# Minibinder design against a YkgJ family cysteine cluster protein

The target is a YkgJ family cysteine cluster protein from Gammaproteobacteria.

Target sequence: MFFQDKPIHFECTACGKCCTGNSDTHYIALSRTEADKLQAHLGISAAWFKRRYVEHLTRETWGIRMTNGQCVFLGKNNQCGIYHLRPSQCRTYPFWPELLDKEEHWQAEKKYCEGINRGKLVDIRHIRQQLQQQLDAEEQT

Starting binder sequence: MMSREDLRDSVIELAERIGRRPLRGRFQVLIRFLRRVLRRIREFSREDLERIAEALREMREDVRGDPELRLALRRVAEYLERIREVLR

Every structure here, and every gain, loss or lack of change in binding, is computed rather than measured.

## 1. F33->M + R36->V + R40->A

This variant is predicted to bind far worse than the starting design, which remains the current lead. Originally, binder F33 rests against target T141, R36 hydrogen-bonds to the backbone of target E138 and E139, and R36 and R40 form salt bridges with E139. Removing positive charge beside this acidic stretch is a plausible cost, but the variant cannot be placed reliably, so its contacts are unknown.

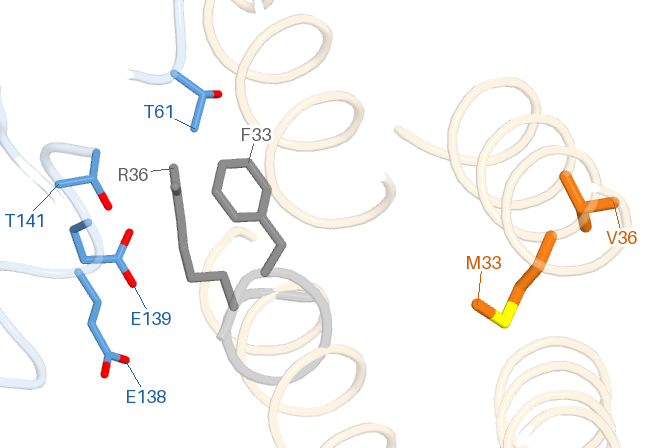
R36->V and F33->M overlaid on the earlier pose near target T61, E138, E139 and T141, with old side chains gray, new ones orange and target residues blue. Only one of the repeated predictions is pictured each time, with dashes for its possible hydrogen bonds; only those that persist from model to model count as bonds in the text.

## 2. R84->N

The predicted effect is strongly negative. Binder R84, in helix 4, forms a salt bridge with target E60 and hydrogen-bonds to target T61 and the T141 backbone. The variant has no dependable pose, but asparagine is neutral and probably too short to span these partners.

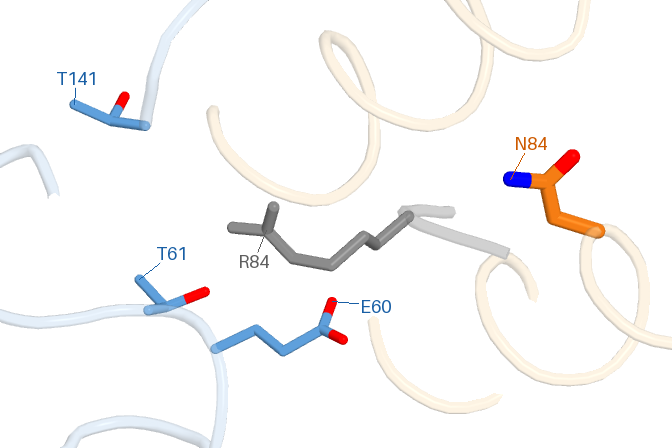
R84->N overlaid on the earlier pose, with target E60, T61 and T141.

## 3. A72->S

The variant is expected to be a stronger binder and becomes the current lead. Neither side chain at this helix 4 position keeps in contact with the target, yet the pose shifts. Binder D6 comes against the like-charged target E60, and binder E13 meets target T58. Binder R26 loses its bonds to target S23 and E55, as does binder Q28 to target E98. These changes do not readily explain the gain.

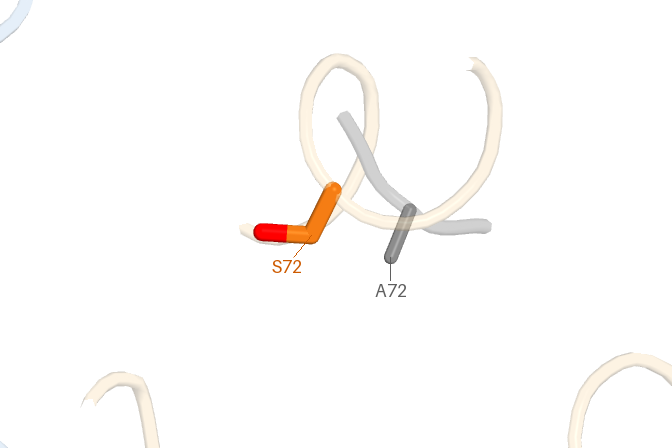
A72->S with the old binder overlaid on the new pose and no target residue near enough to draw.

## 4. L23->Q + R74->Y + E78->M

A much weaker binder is expected, and the mutations are dropped. In the current lead, loop residue L23 only grazes target S23, while R74 and E78 in helix 4 pair with target E104 and K102, respectively. Neutral replacements cannot keep those salt bridges, which may matter, though no trustworthy pose is available to check.

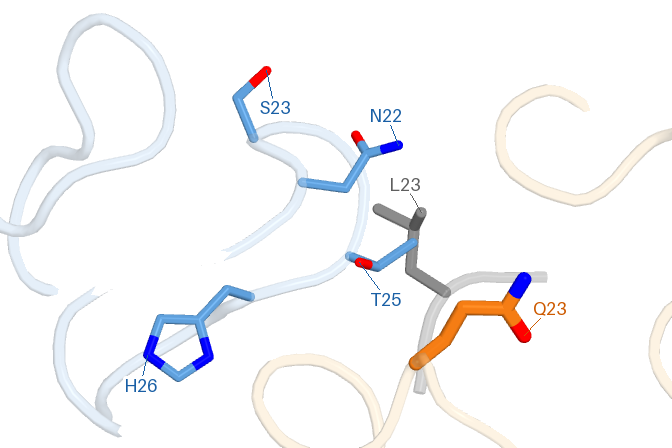
L23->Q beside target N22, S23, T25 and H26.

## 5. D6->N + R32->W + E68->W

This combination is predicted to bind worse. Binder R32, in helix 2, hydrogen-bonds to target Q89 and forms salt bridges with target E98 and E138, whereas tryptophan keeps only the packing against E138. Binder N6 stays against target E60 without the charge repulsion, and W68 trades a salt bridge with target K111 for contacts with target E109 and Y112. Losing the arginine's polar network may outweigh those gains.

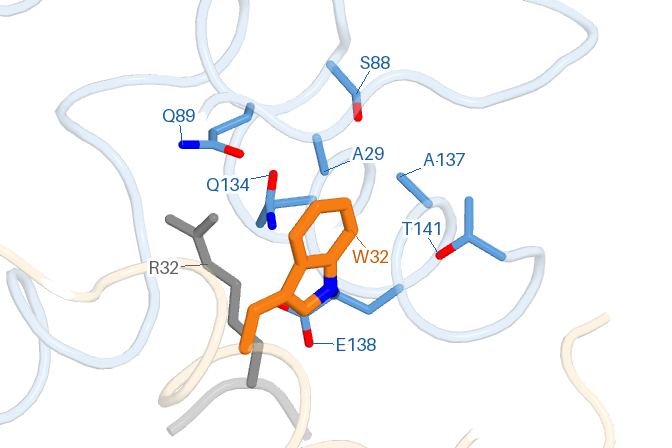
R32->W among target residues including Q89, Q134 and E138.

## 6. R36->E + E68->D + L71->W

The predicted effect is large and negative. Binder D68 preserves the salt bridge with target K111, and W71 in helix 4 adds target A108 to the leucine's contacts with E104 and H105. Binder E36, however, loses the arginine's hold on target E138 and only brushes E139. An acid facing these glutamates is a likely problem, although the tryptophan's bulk could also contribute.

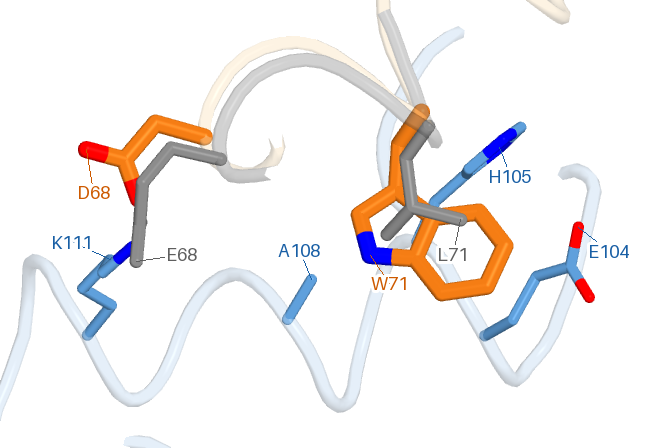
L71->W and E68->D with target E104, H105, A108 and K111.

## 7. F33->M + R36->E + R75->Y

The variant is expected to be a weaker binder than the current lead. Binder M33 lies against target T61, as the phenylalanine does. Y75, in helix 4, keeps packing against target E98 and H105 but exchanges a salt bridge with D101 for a hydrogen bond. Binder E36 again loses the backbone hydrogen bond to target E138, adding to the suspicion that an acid is unsuitable here.

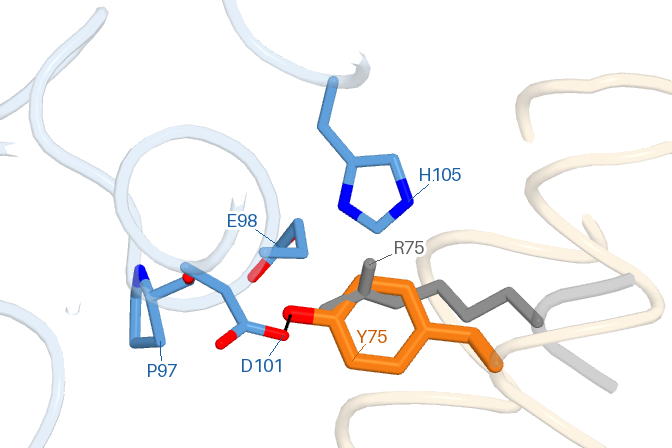
R75->Y with target P97, E98, D101 and H105.

## 8. R26->Y

Predicted binding is about the same, so the mutation is not kept. In the current lead, R26 in helix 2 has no lasting target contact. Tyrosine lays its ring against target L57, a reasonable hydrophobic match that seems to add little by itself.

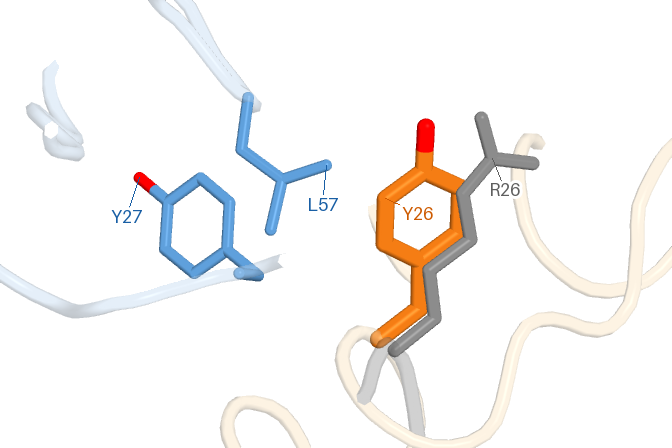
R26->Y beside target Y27 and L57.

## 9. L23->R

The predicted effect is neutral, and the current lead stands. Binder L23 skims target S23, and arginine makes similarly faint contact with target D24 and T25. Its charge suits D24, but no salt bridge forms in this model.

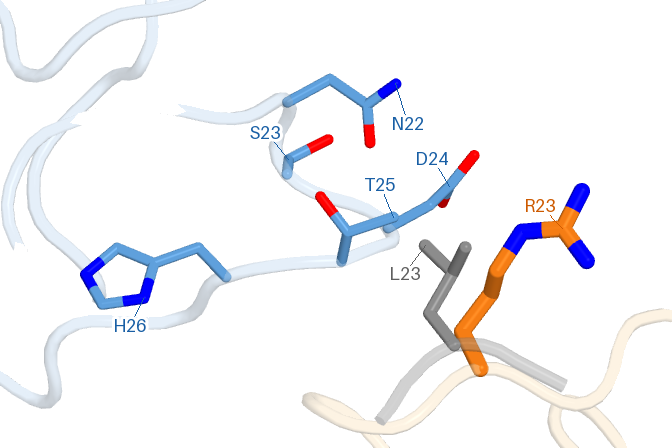
L23->R beside target residues N22 through H26.

## 10. E68->L

This variant is expected to bind about as well as the current lead and is not adopted. The binder loop residue gives up its salt bridge with target K111 and instead nestles against target A108, K111 and Y112. Nonpolar packing may make up for the lost charge pair.

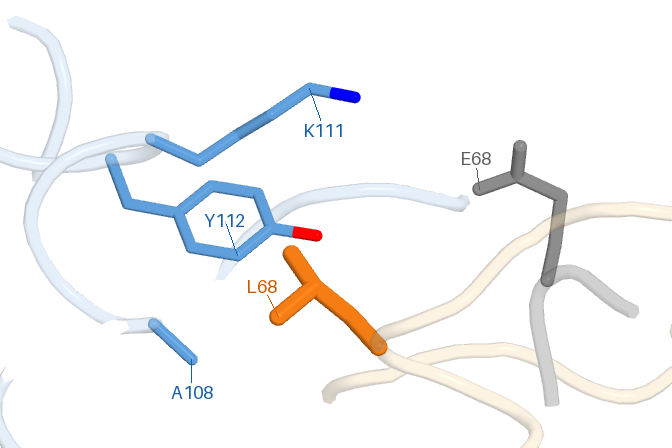
E68->L near target A108, K111 and Y112, with the old binder overlaid on the new pose.

## 11. E78->K

No real change in binding is predicted, so E78 stays. Reversing this binder charge removes the salt bridge with target K102, and the lysine scarcely reaches target D101. That salt bridge therefore appears dispensable.

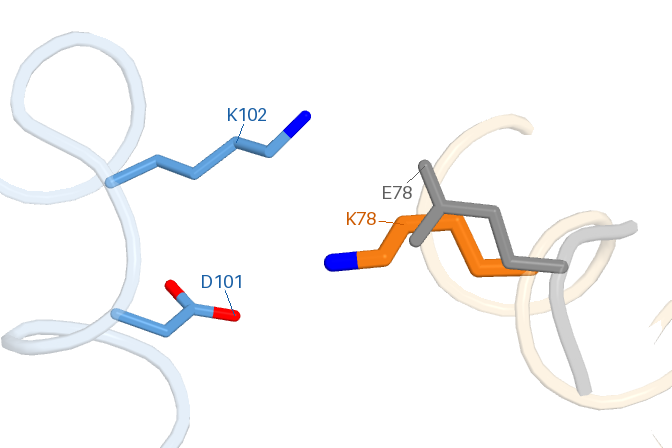
E78->K with target D101 and K102.

## 12. F33->Y

The predicted effect is positive, making this the current lead. Binder F33, in helix 2, packs against target T61, while tyrosine hydrogen-bonds to it. The added hydroxyl plausibly suits this small polar neighbor better than a bare ring does.

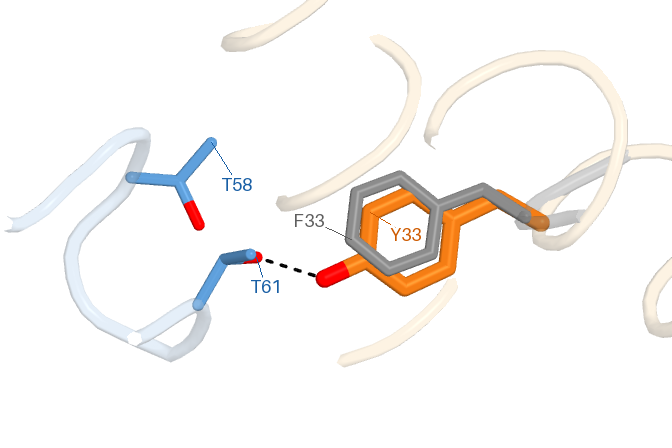
F33->Y beside target T58 and T61.

## 13. E13->Y + R24->F + V29->S

With these mutations the design is predicted to bind worse. Binder R24, in helix 2, engages the target's T25 backbone, E109 and Y112, whereas phenylalanine finds no stable partner. Binder S29 gains a hydrogen bond to the target Y27 backbone but lacks the valine's contact with L57. In helix 1, Y13 moves from target T58 and R59 to L57. The lost salt bridges to E109 and R59 may be responsible, but the whole pose also shifts.

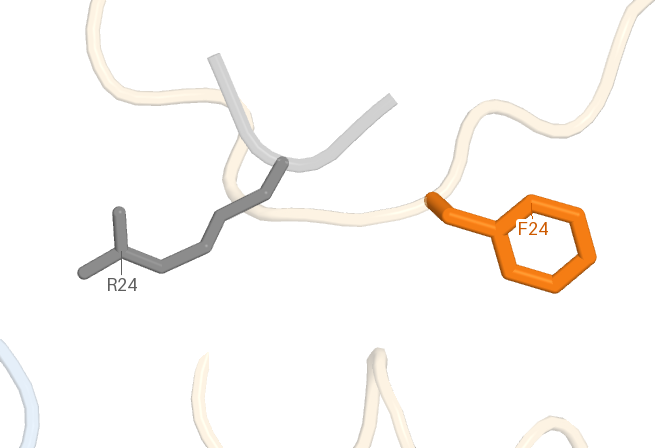
R24->F with the old binder overlaid on the new pose and no target residue within drawing range.

## 14. D9->E + R32->K + R75->L

The variant is predicted to bind far worse. Binder K32 still reaches target Q89 but, despite its charge, forms no salt bridge with target E98 or E138. Binder L75 packs against target E98 and H105 without the arginine's hydrogen bonds, and position 9 in helix 1 loses only a marginal contact with target R59. Arginine's broad hydrogen-bonding group seems valuable here, though its roles at 32 and 75 cannot be separated.

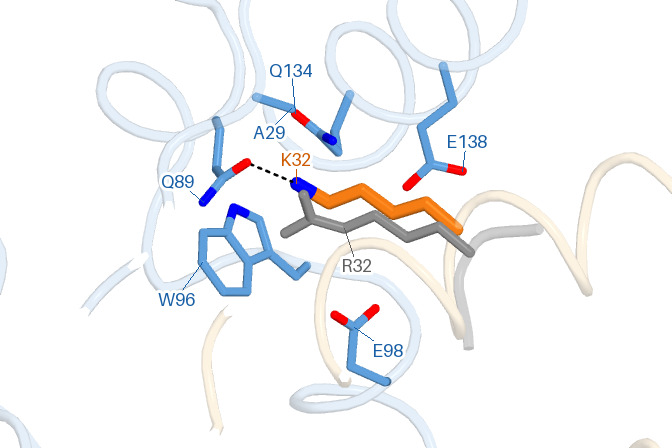
R32->K among target residues including Q89, W96, E98 and E138.

## 15. L23->R + R26->Y + L38->E

A stronger binder is expected, and all three mutations pass into the current lead. Binder R23 keeps the leucine's contact with target S23 and adds a salt bridge with D24 and a hydrogen bond to the N22 backbone. Binder Y26 extends the packing from target L57 to S23 and Y27. Position 38, in helix 2, has no persistent target contact before or after. Elsewhere, binder E13 and R17 gain hydrogen bonds to the target backbone at R59 and H56.

L23->R and R26->Y are each neutral alone in an earlier lead, so the gain may depend on their pairing, on E38 or on the presence of Y33.

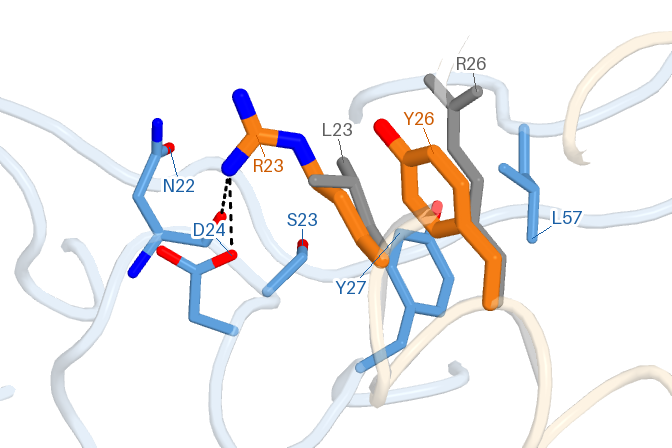
L23->R and R26->Y with target N22, S23, D24, Y27 and L57.

## 16. M1->Y + R23->N + Y33->T

The predicted effect is sharply negative. Binder N23 hydrogen-bonds to the target S23 backbone but cannot keep the salt bridge with D24, which binder R21 takes up as nearby contacts rearrange. The short T33 no longer reaches target T61, and binder position 1 hardly meets target E139 in either form. The changes at 23 and 33 are thus the likelier causes.

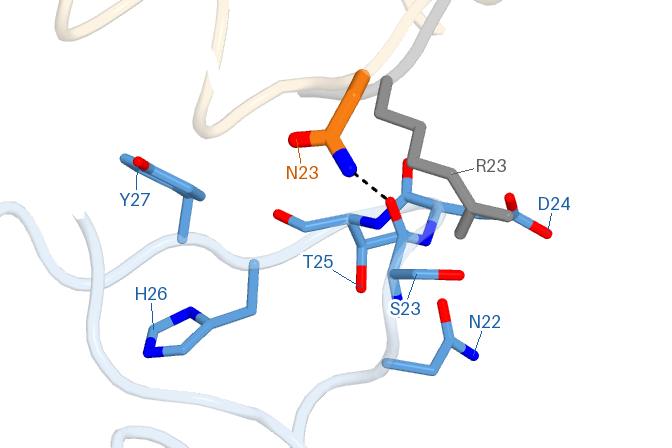
R23->N beside target residues N22 through Y27.

## 17. M2->Q + R39->K + E68->R

This is expected to be a far weaker binder. Near the binder's N terminus, M2 sits against target E60 and T141, while glutamine only grazes E60. Binder K39, in helix 2, retains the salt bridge with target E139, and R68 switches from target K111 to E109 and Y112. The backbone bonds recently gained by binder E13 and R17 disappear. Lost methionine packing may contribute, as may competition between R68 and binder R24 for the same partners.

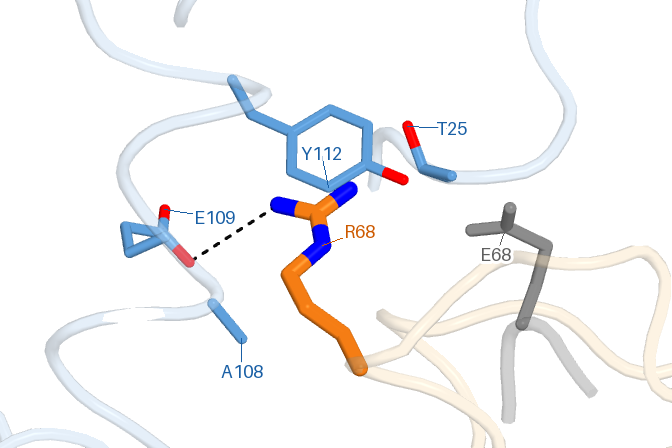
E68->R near target T25, A108, E109 and Y112, with the old binder overlaid on the new pose.

## 18. Y33->L

Binding is predicted to be essentially unchanged, and Y33 is retained. Leucine makes no consistent target contact, so the hydrogen bond to target T61 goes, along with one from binder R36 to target T141. Despite tyrosine's earlier advantage over phenylalanine, its hydrogen bond appears unnecessary in this background.

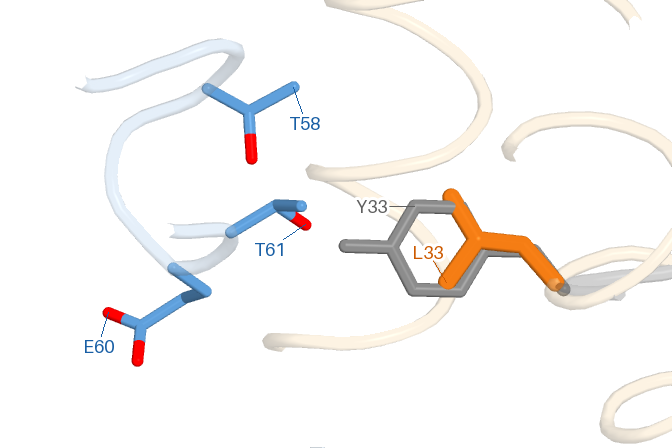
Y33->L with target T58, E60 and T61.

## The final design

The best design is variant 15, which carries L23->R + R26->Y + F33->Y + L38->E + A72->S and is predicted to bind far better than the starting design.

Final binder sequence: MMSREDLRDSVIELAERIGRRPRRGYFQVLIRYLRRVERRIREFSREDLERIAEALREMREDVRGDPELRLSLRRVAEYLERIREVLR

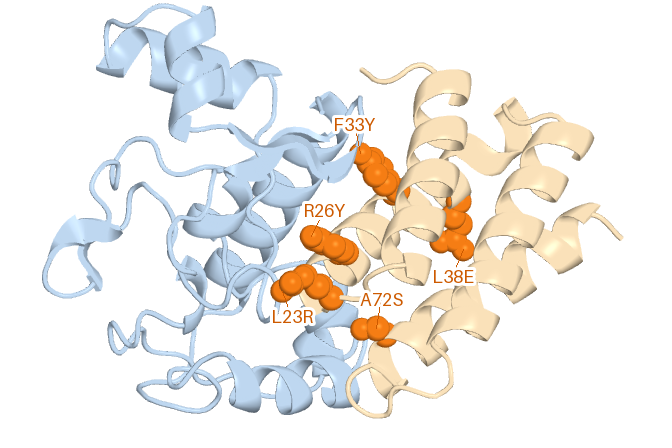
The whole final complex, with the target pale blue, the binder pale orange and side chains that differ from the start as orange spheres.

## What this target wants from a binder

The predictions favor arginines facing the target's acidic surface. Binder helix 2 carries much of the interface: R24 pairs with target E109, R32 and R35 with E98 and E138, and R39 with E139, while R36 hydrogen-bonds to T141. From helix 4, R74 and R75 pair with target E104 and D101. Support for these positions comes from modelled contacts and combined mutations. Binder R84 is the only residue whose replacement alone causes a large predicted loss, although it is not among the final contacts.

Around this core, the predictions favor binder R23 beside target D24 together with an aromatic Y26 against target Y27 and L57, in a design that also has E38. Binder M2, L14, V29 and L71 supply nonpolar packing, and S72 helps without a direct contact. There is some latitude at binder positions 33 (tyrosine or leucine), 68 (glutamate or leucine) and 78 (glutamate or lysine).

The predictions argue against asparagine at binder position 84, against combinations that put an acid at 36, and against those that remove arginine from 23, 24, 32, 74 or 75. Even lysine fails to reproduce the modelled salt bridges of R32.